# Sequence changes at the interface between a nanobody and FlgN

The nanobody studied here covers a largely helical surface of FlgN from Eubacteriales, where nonpolar and charged side chains lie close together, and reaches a loop near the C-terminal end of the target sequence.

Target sequence: MRERYIRELLSAVTAEVQKKYCSMNEVYRLTKELGEGLSNDDKLVVHMMLEMRGKELEKMKDCDICIERLIPGASEDIREKLHVALKGTVPGHVIDEKESAMWKQITDTTLATKRIWKQTVEVDRVLSRRLAGSDSYYCQAKEPSGLQTGL

Starting nanobody: QVQLQESGGGLVQAGGSLRLSCAASGRSLSTYAIGWFRQAPGKEREFVATIRWSDGSTYYTDSVKGRFTISRDNAKNTVYLQMNSLKPDDTAVYYCAAQYAIGTIPRNSLRYAYWGQGTQVTVSS

Predicted structure:
């Protein structure tokens, strides 16, 4: 009973974390294509890439919302483990081998998504410097610690 | 997906004040940077100010620094531009624009995906 419930919950969270990872890869690809559009002075391509990237970022936010809806149904112990795992740290004190593997999958996928996010931010920063050098003032915003909504 | 509507434009005498509003609908602004741009007749659209919603970081073009203040109201999903000490050179159509905040906040209009319709500000001498 408890093991089945936990496995069903972790399976649902895993599905959302994997969808977020897939969209994160698309955001990275689209950010690079945005850079090519800017280099070619192709305003239509630039606009299309910004719109497509925005849609993928919205999918990532929707994944976070879906996960947040799953958390209140979990026990306090599981909620604490989810908070740790969704920040990229494997939760401790998991004895069941199948459950431990599910936590690792959530954690590993979260870390992979965070790494691609950091790579994407660096590409985007380079693009911002190129535009500022040609057209207008460079924005002096501090680098964000991640997605503002927990992406 | 994000829809932006500007309001608060009008005619004001030099030295006066005006507050522009940018109301967002369709999506929360929580993951966006919101910028104000302006375009005077016969000139290119130029950056005025921006705010990153998540942390409230703000940036201004030099010509408005110290006179304009950008702010946000989470409850109303709205960004404001308070314009003080207005000059005839501030006369323009003011546009609100939004961009998903990934890294640095761009100041080039090409980097903003969502735009409002604009609101006219006229500063008479």
């Amino acid at each position: 009973m408890r093991e089945r419930y936990i496995r069903e919950l972790l399976s649902a969270v895993t599905a959302e974390v994997q969808k977020k990872y897939c969209s994160m890869n698309e955001v990275y690809r689209l950010t690079k294509e945005l850079g090519e559009g800017l280099s070619n002075d192709d305003k239509l391509v630039v606009h299309m890439m910004l719109e497509m990237r925005g849609k993928e970022l919205e999918k990532m936010k929707d994944c976070d919302i879906c996960i947040e809806r799953l958390i209140p149904g979990a026990s306090e112990d599981i909620r604490e483990k989810l908070h740790v795992a969704l920040k990229g740290t494997v939760p401790g004190h998991v004895i069941d081998e199948k459950e431990s593997a599910m936590w690792k999958q959530i954690t590993d996928t979260t870390l992979a998504t965070k790494r691609i996010w950091k790579q994407t931010v660096e590409v985007d920063r380079v693009l911002s410097r190129r535009l500022a050098g040609s057209d207008s003032y460079y924005c002096q915003a501090k680098e964000p610690s991640g997605l503002q909504t927990g992406l | 997906q994000v829809q932006l509507q500007e309001s608060g434009g009008g005619l004001v005498q030099a030295g006066g004040s005006l507050r522009l509003s940018c109301a967002a609908s369709g999506r929360s602004l929580s993951t966006y940077a919101i910028g104000w741009f302006r375009q005077a007749p016969g000139k290119e659209r130029e950056f005025v100010a921006t705010i990153r919603w998540s942390d409230g970081s703000t940036y201004y073009t030099d010509s408005v620094k110290g006179r304009f203040t950008i702010s946000r109201d989470n409850a109303k999903n709205t960004v404001y531009l308070q314009m003080n000490s207005l000059k005839p050179d501030d006369t323009a159509v003011y546009y609100c624009a939004a961009q998903y905040a990934i890294g640095t906040i761009p100041r080039n209009s090409l980097r903003y995906a969502y735009w409002g319709q604009g609101t006219q500000v006229t500063v008479s001498s």

Residues are numbered sequentially along each chain, without an antibody numbering scheme. The binder's CDR1 initially meets target Glu58 and Asp62, while CDR3 makes most of the contacts, extending from target Lys43 and Leu57 to Trp117, Ser128 and Tyr137. All structures are models, and each gain, loss or preservation of binding is computed rather than measured. Every variant is made from, and compared with, the best design so far.

## 1. Ser54Tyr + Arg107Leu + Tyr112Pro

Binder Arg107 in CDR3 packs against target Tyr137, while Ser54 in CDR2 and Tyr112 in CDR3 only graze target Gln148 and Leu50, respectively. The combination is computed to be unfavorable, and the starting design stands. The variant has no reliable docked position, so its contacts cannot explain the result. Proline may distort CDR3, but its effect cannot be separated from the others.

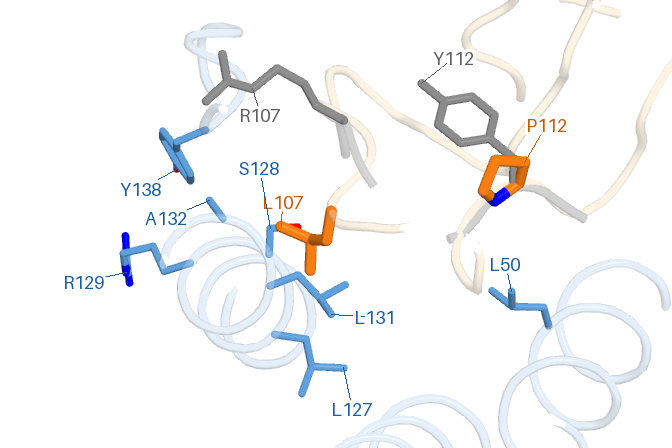
Arg107Leu and Tyr112Pro are overlaid on the earlier pose near target Leu50, Leu131 and Tyr138, with old side chains gray, new ones orange and target residues blue. The close-ups each come from a single predicted structure, whose polar contacts are dashed; some don't hold up in repeat predictions, and the text doesn't count them.

## 2. Thr31Asp + Arg111Trp

In CDR1, Thr31 lightly touches target Lys61 and Gln148. In CDR3, Arg111 forms a salt bridge with target Asp124 and a hydrogen bond to Ser128, but lies near the like charge of Arg53. This pair is computed to be strongly favorable and is carried forward.

Asp31 now pairs with target Lys61, and Trp111 packs against target Leu34, Leu38, Leu50, Leu127, Ser128 and Leu131. A broad indole ring plausibly suits this leucine cluster, and it also removes the repulsion from Arg53. Either change, or both, may supply the gain.

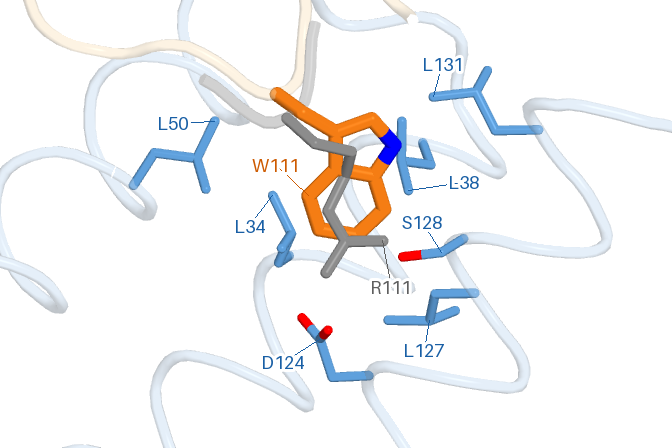
Arg111Trp is shown with target Leu34, Leu38, Leu50, Leu127 and Leu131.

## 3. Tyr100Trp + Ile102Leu + Asn108Lys

Within CDR3, Tyr100 rests on target Leu57 and Glu58, Ile102 on Arg53, Leu57, Trp117 and Asp124, and Asn108 on Leu131. Together the changes are computed to be favorable, and all three are kept.

Trp100 adds target Pro144 to the old contacts, and Leu102 retains the same partners. Lys108 extends to target Ala132 and forms a salt bridge with Asp135. Elsewhere, binder Arg52 meets target Cys139, and binder Ile105 gains a backbone hydrogen bond with target Tyr137. Closer engagement of the target loop may explain the improvement, though no single change can be credited.

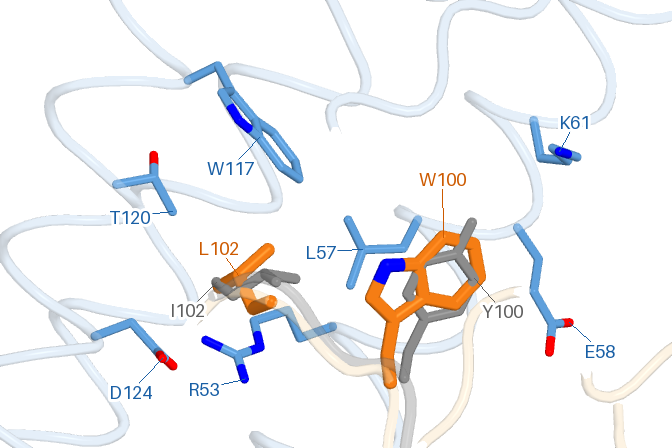
Ile102Leu and Tyr100Trp appear with target Arg53, Leu57, Glu58 and Trp117.

## 4. Leu102Arg

Binder Leu102 sits among target Arg53, Leu57, Trp117 and Asp124. Arginine here is computed to be strongly unfavorable and is not retained. No dependable arrangement of the complex emerges. Although Asp124 offers an opposite charge, a long cationic side chain probably fits poorly beside Arg53 and the nonpolar Leu57 and Trp117.

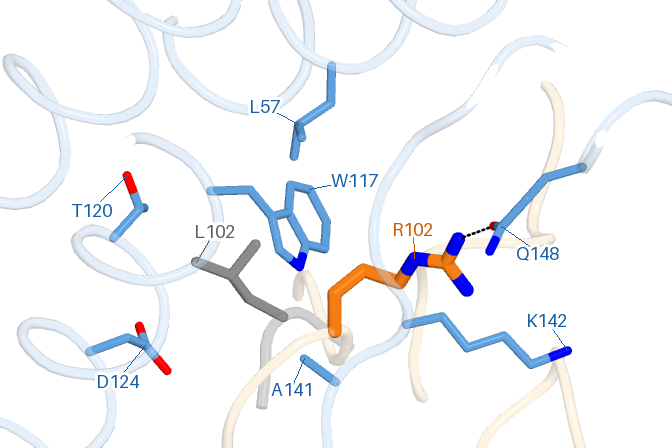
Leu102Arg is drawn near target Leu57, Trp117, Thr120 and Asp124.

## 5. Gly103Phe

Gly103 in CDR3 forms a backbone hydrogen bond with target Cys139. Its replacement is computed to be highly unfavorable, so glycine stays. Phe103 packs against target Arg53, Leu57, Trp117, Thr120, Val121 and Asp124, but the backbone bond disappears and binder Leu102 loses Asp124. The ring appears to compete for the site that Leu102 already occupies, so its new contacts come at the expense of the existing fit.

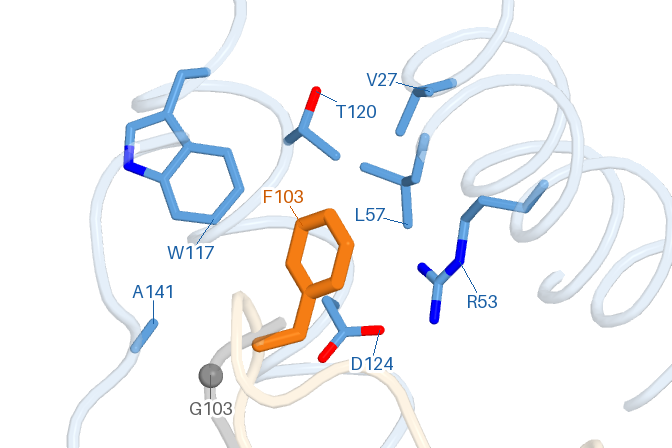
Gly103Phe is shown among target Arg53, Leu57, Trp117, Thr120 and Asp124.

## 6. Gly103Asp

The same glycine, bonded through its backbone to target Cys139, now becomes aspartate. The change is computed to be about neutral, leaving the best design so far in place. Asp103 preserves the backbone bond, packs on target Val121 and Arg125, and forms a salt bridge with the latter. The position evidently has room for a side chain, although the cost of desolvating the charges may offset the new bridge.

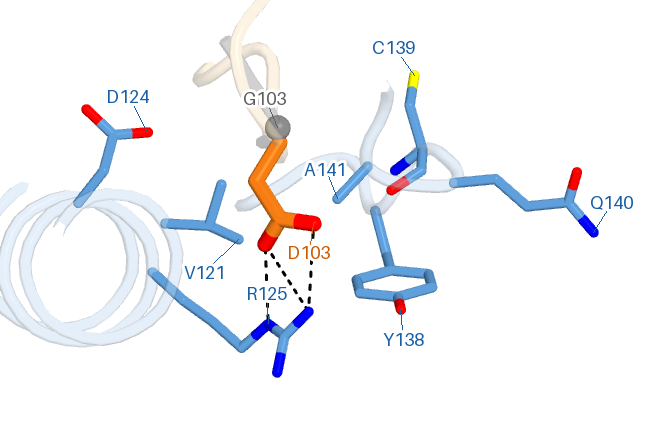
Gly103Asp appears beside target Val121, Arg125 and Cys139.

## 7. Ala101Asp

Ala101 in CDR3 has no persistent contact with the target. Aspartate is computed to be favorable and joins the best design so far. It makes no lasting contact either, while binder Leu102 loses its packing on target Leu57 and binder Thr104 its hydrogen bond to target Ser128. The contacts do not explain the gain; an effect on CDR3 shape or longer-range electrostatics is possible.

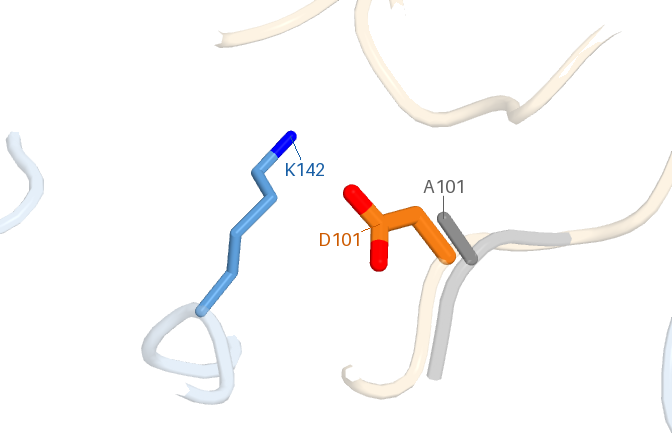
Ala101Asp is drawn with target Lys142.

## 8. Asp31Thr + Ile105Ala

Binder Asp31 now forms salt bridges with target Lys61 and Lys142, and Ile105 both packs on target Tyr137 and bonds to its backbone. The pair is computed to be roughly neutral and is not adopted.

Thr31 only brushes Lys61, and Ala105 has no steady partner. Binder Leu110 and Trp111 lose target Leu131 and Ser128, respectively. However, binder Tyr32 gains a hydrogen bond to target Glu58, and binder Thr104 packs on target Arg125 and bonds to Ser128. These gains may compensate, suggesting that the Asp31 bridges and Ile105 contacts are dispensable here.

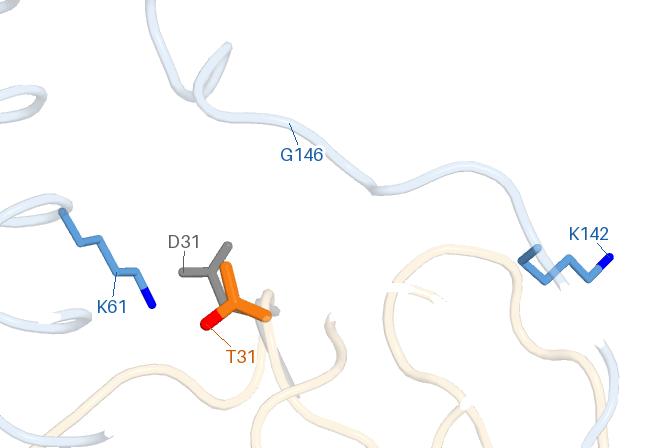
Asp31Thr is shown near target Lys61 and Lys142.

## 9. Arg27Gly + Tyr32Gly + Arg107His

In CDR1, Arg27 packs on target Glu58 and pairs with Asp62, while Tyr32 skims Glu58. Arg107 in CDR3 lies against target Asp135 and hydrogen-bonds to its backbone. This variant is computed to be strongly unfavorable and is set aside.

Neither glycine holds a contact, and His107 packs on target Ala132 and Asp135 without the hydrogen bond. The binder shifts: its Ile105 and Trp111 gain target Leu131 and Leu50, but its Thr104, Lys108 and Leu110 lose target Ser128, Leu131 and Lys43, respectively. A looser CDR1 without its salt bridge may be responsible, though histidine could also contribute.

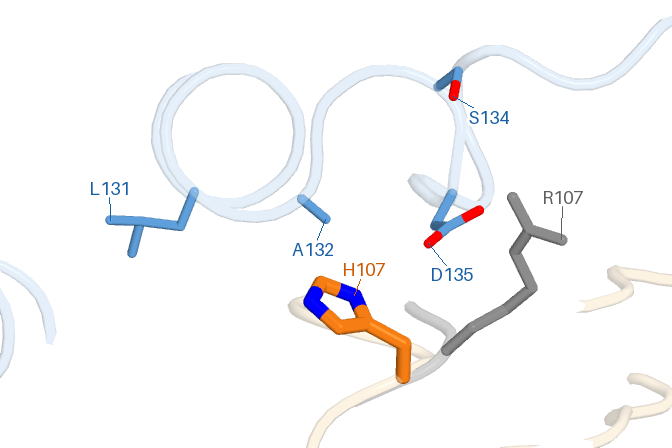
Arg107His appears with target Leu131, Ala132 and Asp135.

## 10. Ser54Arg + Gln99Glu + Tyr114Ser

All three binder residues make only faint contacts: Ser54 with target Lys142, Gln99 with Leu50 and Arg53, and Tyr114 with Glu51, Gly54, Lys55 and Glu58. Their joint replacement is computed to be essentially neutral and goes no further.

Glu99 forms a salt bridge with target Arg53, Arg54 grazes target Ser145 and Gly146, and Ser114 loses contact. Binder Pro106 gains target Ser128 as binder Trp111 loses target Leu34. Small gains and losses probably cancel.

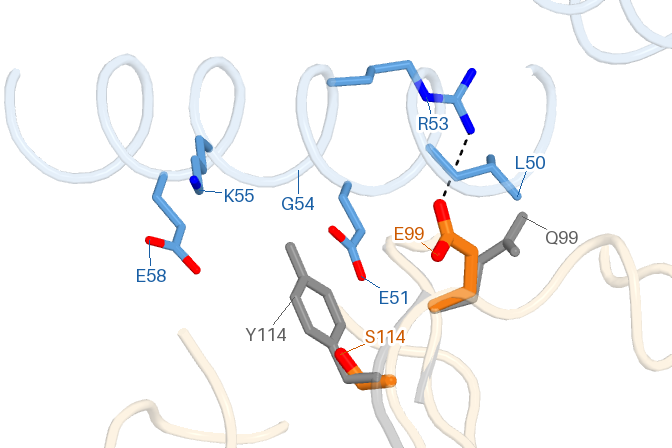
Gln99Glu and Tyr114Ser are shown with target Leu50, Arg53, Lys55 and Glu58.

## 11. Gly103Lys + Thr104Ser

Binder Gly103 bonds to the backbone of target Cys139, and Thr104 packs on target Ser128. The two changes are computed to be near neutral, so neither is kept.

Lys103 maintains the backbone bond and packs on target Val121 and Tyr138, while Ser104 touches its surroundings only lightly. Binder Pro106 picks up target Ser128, and binder Trp111 exchanges target Leu38 for Asp124. With either charge tolerated at position 103, preserving the backbone bond seems to matter more than side-chain charge.

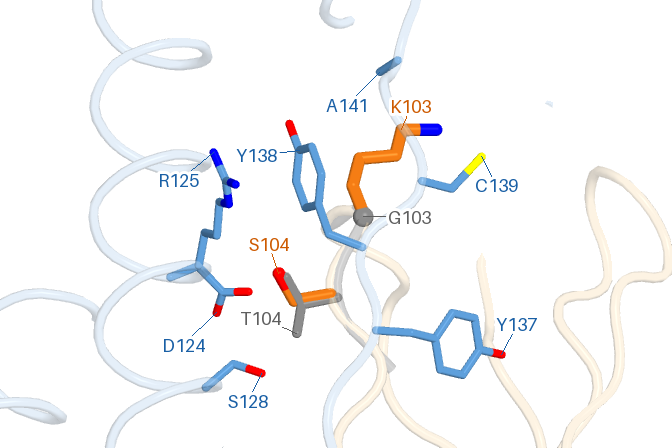
Gly103Lys and Thr104Ser are drawn with target Arg125, Ser128, Tyr138 and Cys139.

## 12. Arg27Phe + Leu102Val

Binder Arg27 contacts target Glu58 and Asp62, while Leu102 now packs only on target Asp124. The combination is computed to be highly unfavorable and is discarded. Phe27 finds no stable partner, Val102 packs on target Trp117 and Asp124, and the binder moves, separating its Thr104 from target Ser128. Losing Arg27 again accompanies a shift, which suggests an anchoring role, but the shorter, β-branched valine may share the blame.

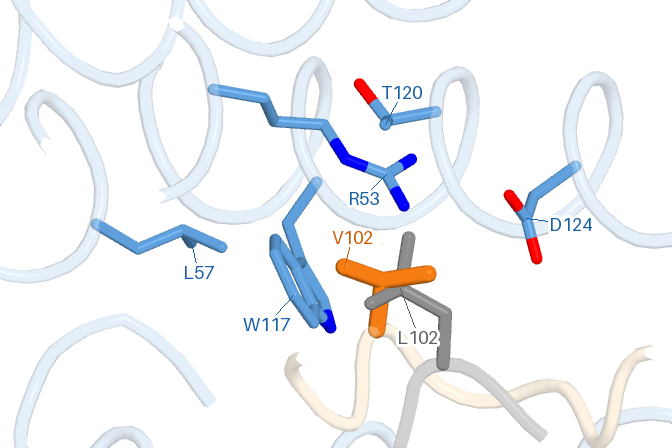
Leu102Val is shown with target Arg53, Leu57, Trp117 and Asp124.

## 13. Asp101Asn + Leu110Phe

In CDR3, Asp101 has no steady target partner, and Leu110 packs on target Lys43, Val46 and Leu131. This pair is computed to be strongly unfavorable, so both residues stay as they are.

Asn101 also lacks contacts, and Phe110 trades target Lys43 for Leu38. Binder Leu102 regains target Leu57, while binder Lys108 loses target Leu131. Removing the charge may undo the earlier benefit of Asp101, or the ring may crowd its neighbors; the contacts do not settle which.

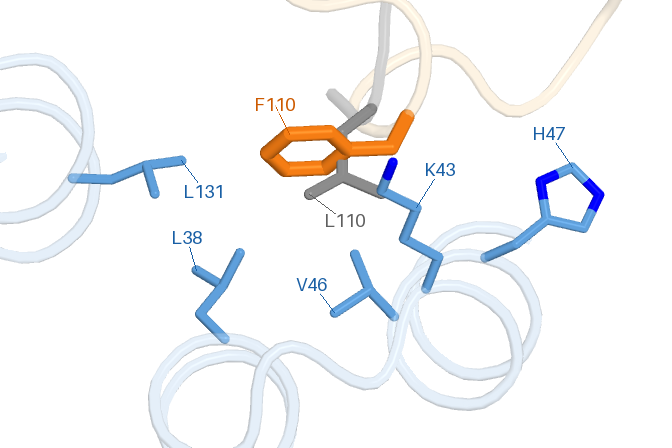
Leu110Phe appears among target Leu38, Lys43, Val46 and Leu131.

## 14. Asp101Pro + Gly103Phe + Lys108Tyr

Binder Asp101 makes no lasting contact, Gly103 bonds to the backbone of target Cys139, and Lys108 packs on target Leu131 and Ala132. Computed to be strongly unfavorable, the variant is not carried forward.

Pro101 meets target Glu58, and Tyr108 keeps the old packing while bonding to the Leu131 backbone. Phe103 again lies against target Arg53 and Trp117 and loses the Cys139 bond. The binder shifts, and despite some new contacts, its Trp100, Thr104 and Leu110 lose target Leu57, Ser128 and Lys43, respectively. Phe103 is a likely cause, being unfavorable alone, although proline may also strain CDR3.

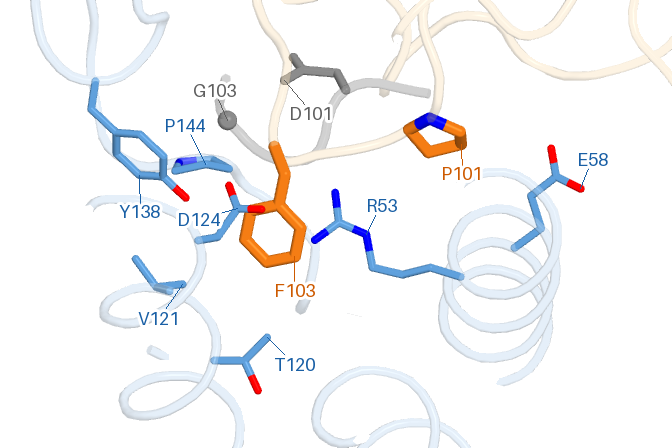
Gly103Phe and Asp101Pro are shown with the old binder overlaid on the new pose, near target Arg53, Glu58, Trp117 and Asp124.

## 15. Arg52Ile

Arg52 in CDR2 packs on target Cys139 and hydrogen-bonds to the backbone of Gln140. Isoleucine is computed to be about neutral, and arginine remains. Ile52 packs on target Tyr137 instead. Binder Pro106 gains target Ser128, while binder Leu110 and Trp111 lose target Leu131 and Leu38, respectively. Nonpolar packing on the target loop apparently substitutes for the polar contact without improving on it.

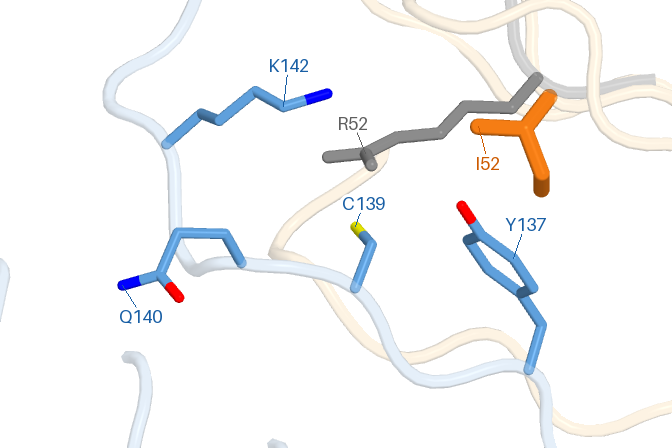
Arg52Ile is drawn beside target Tyr137, Cys139 and Gln140.

## The resulting design and the target's preferences

The best design overall is variant 7, which carries Thr31Asp + Tyr100Trp + Ala101Asp + Ile102Leu + Asn108Lys + Arg111Trp. It is computed to be far more favorable than the start, and its interface is modelled with confidence.

Final nanobody: QVQLQESGGGLVQAGGSLRLSCAASGRSLSDYAIGWFRQAPGKEREFVATIRWSDGSTYYTDSVKGRFTISRDNAKNTVYLQMNSLKPDDTAVYYCAAQWDLGTIPRKSLWYAYWGQGTQVTVSS

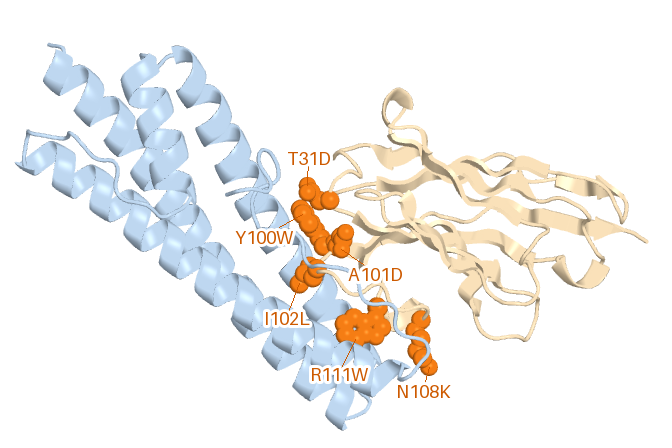
The final complex shows the target in pale blue and the binder in pale orange, with side chains that differ from the start as orange spheres.

The predictions favor a binder whose CDR3 covers the target's nonpolar patches. Tryptophan at binder position 111 lies on target Leu34, Leu38, Leu127 and Leu131, with Leu110 and Lys108 packing alongside. A second aromatic, Trp100, covers target Leu57, Glu58 and Lys61, and leucine suits position 102 beside target Asp124. These residues arrived in combinations, so their individual contributions remain uncertain.

Among the polar features, the predictions favor aspartate at binder position 101, despite its lack of direct contacts, and a residue at 103 that preserves the backbone bond to target Cys139, as glycine, aspartate and lysine do. They also support keeping binder Arg27 opposite target Asp62, although it is never changed alone. Binder positions 31, 52 and 105 appear more permissive, and extra salt bridges do not reliably help. The clearest changes to avoid are arginine at binder position 102, beside target Arg53 and Trp117, and phenylalanine at 103, where it intrudes on the same site.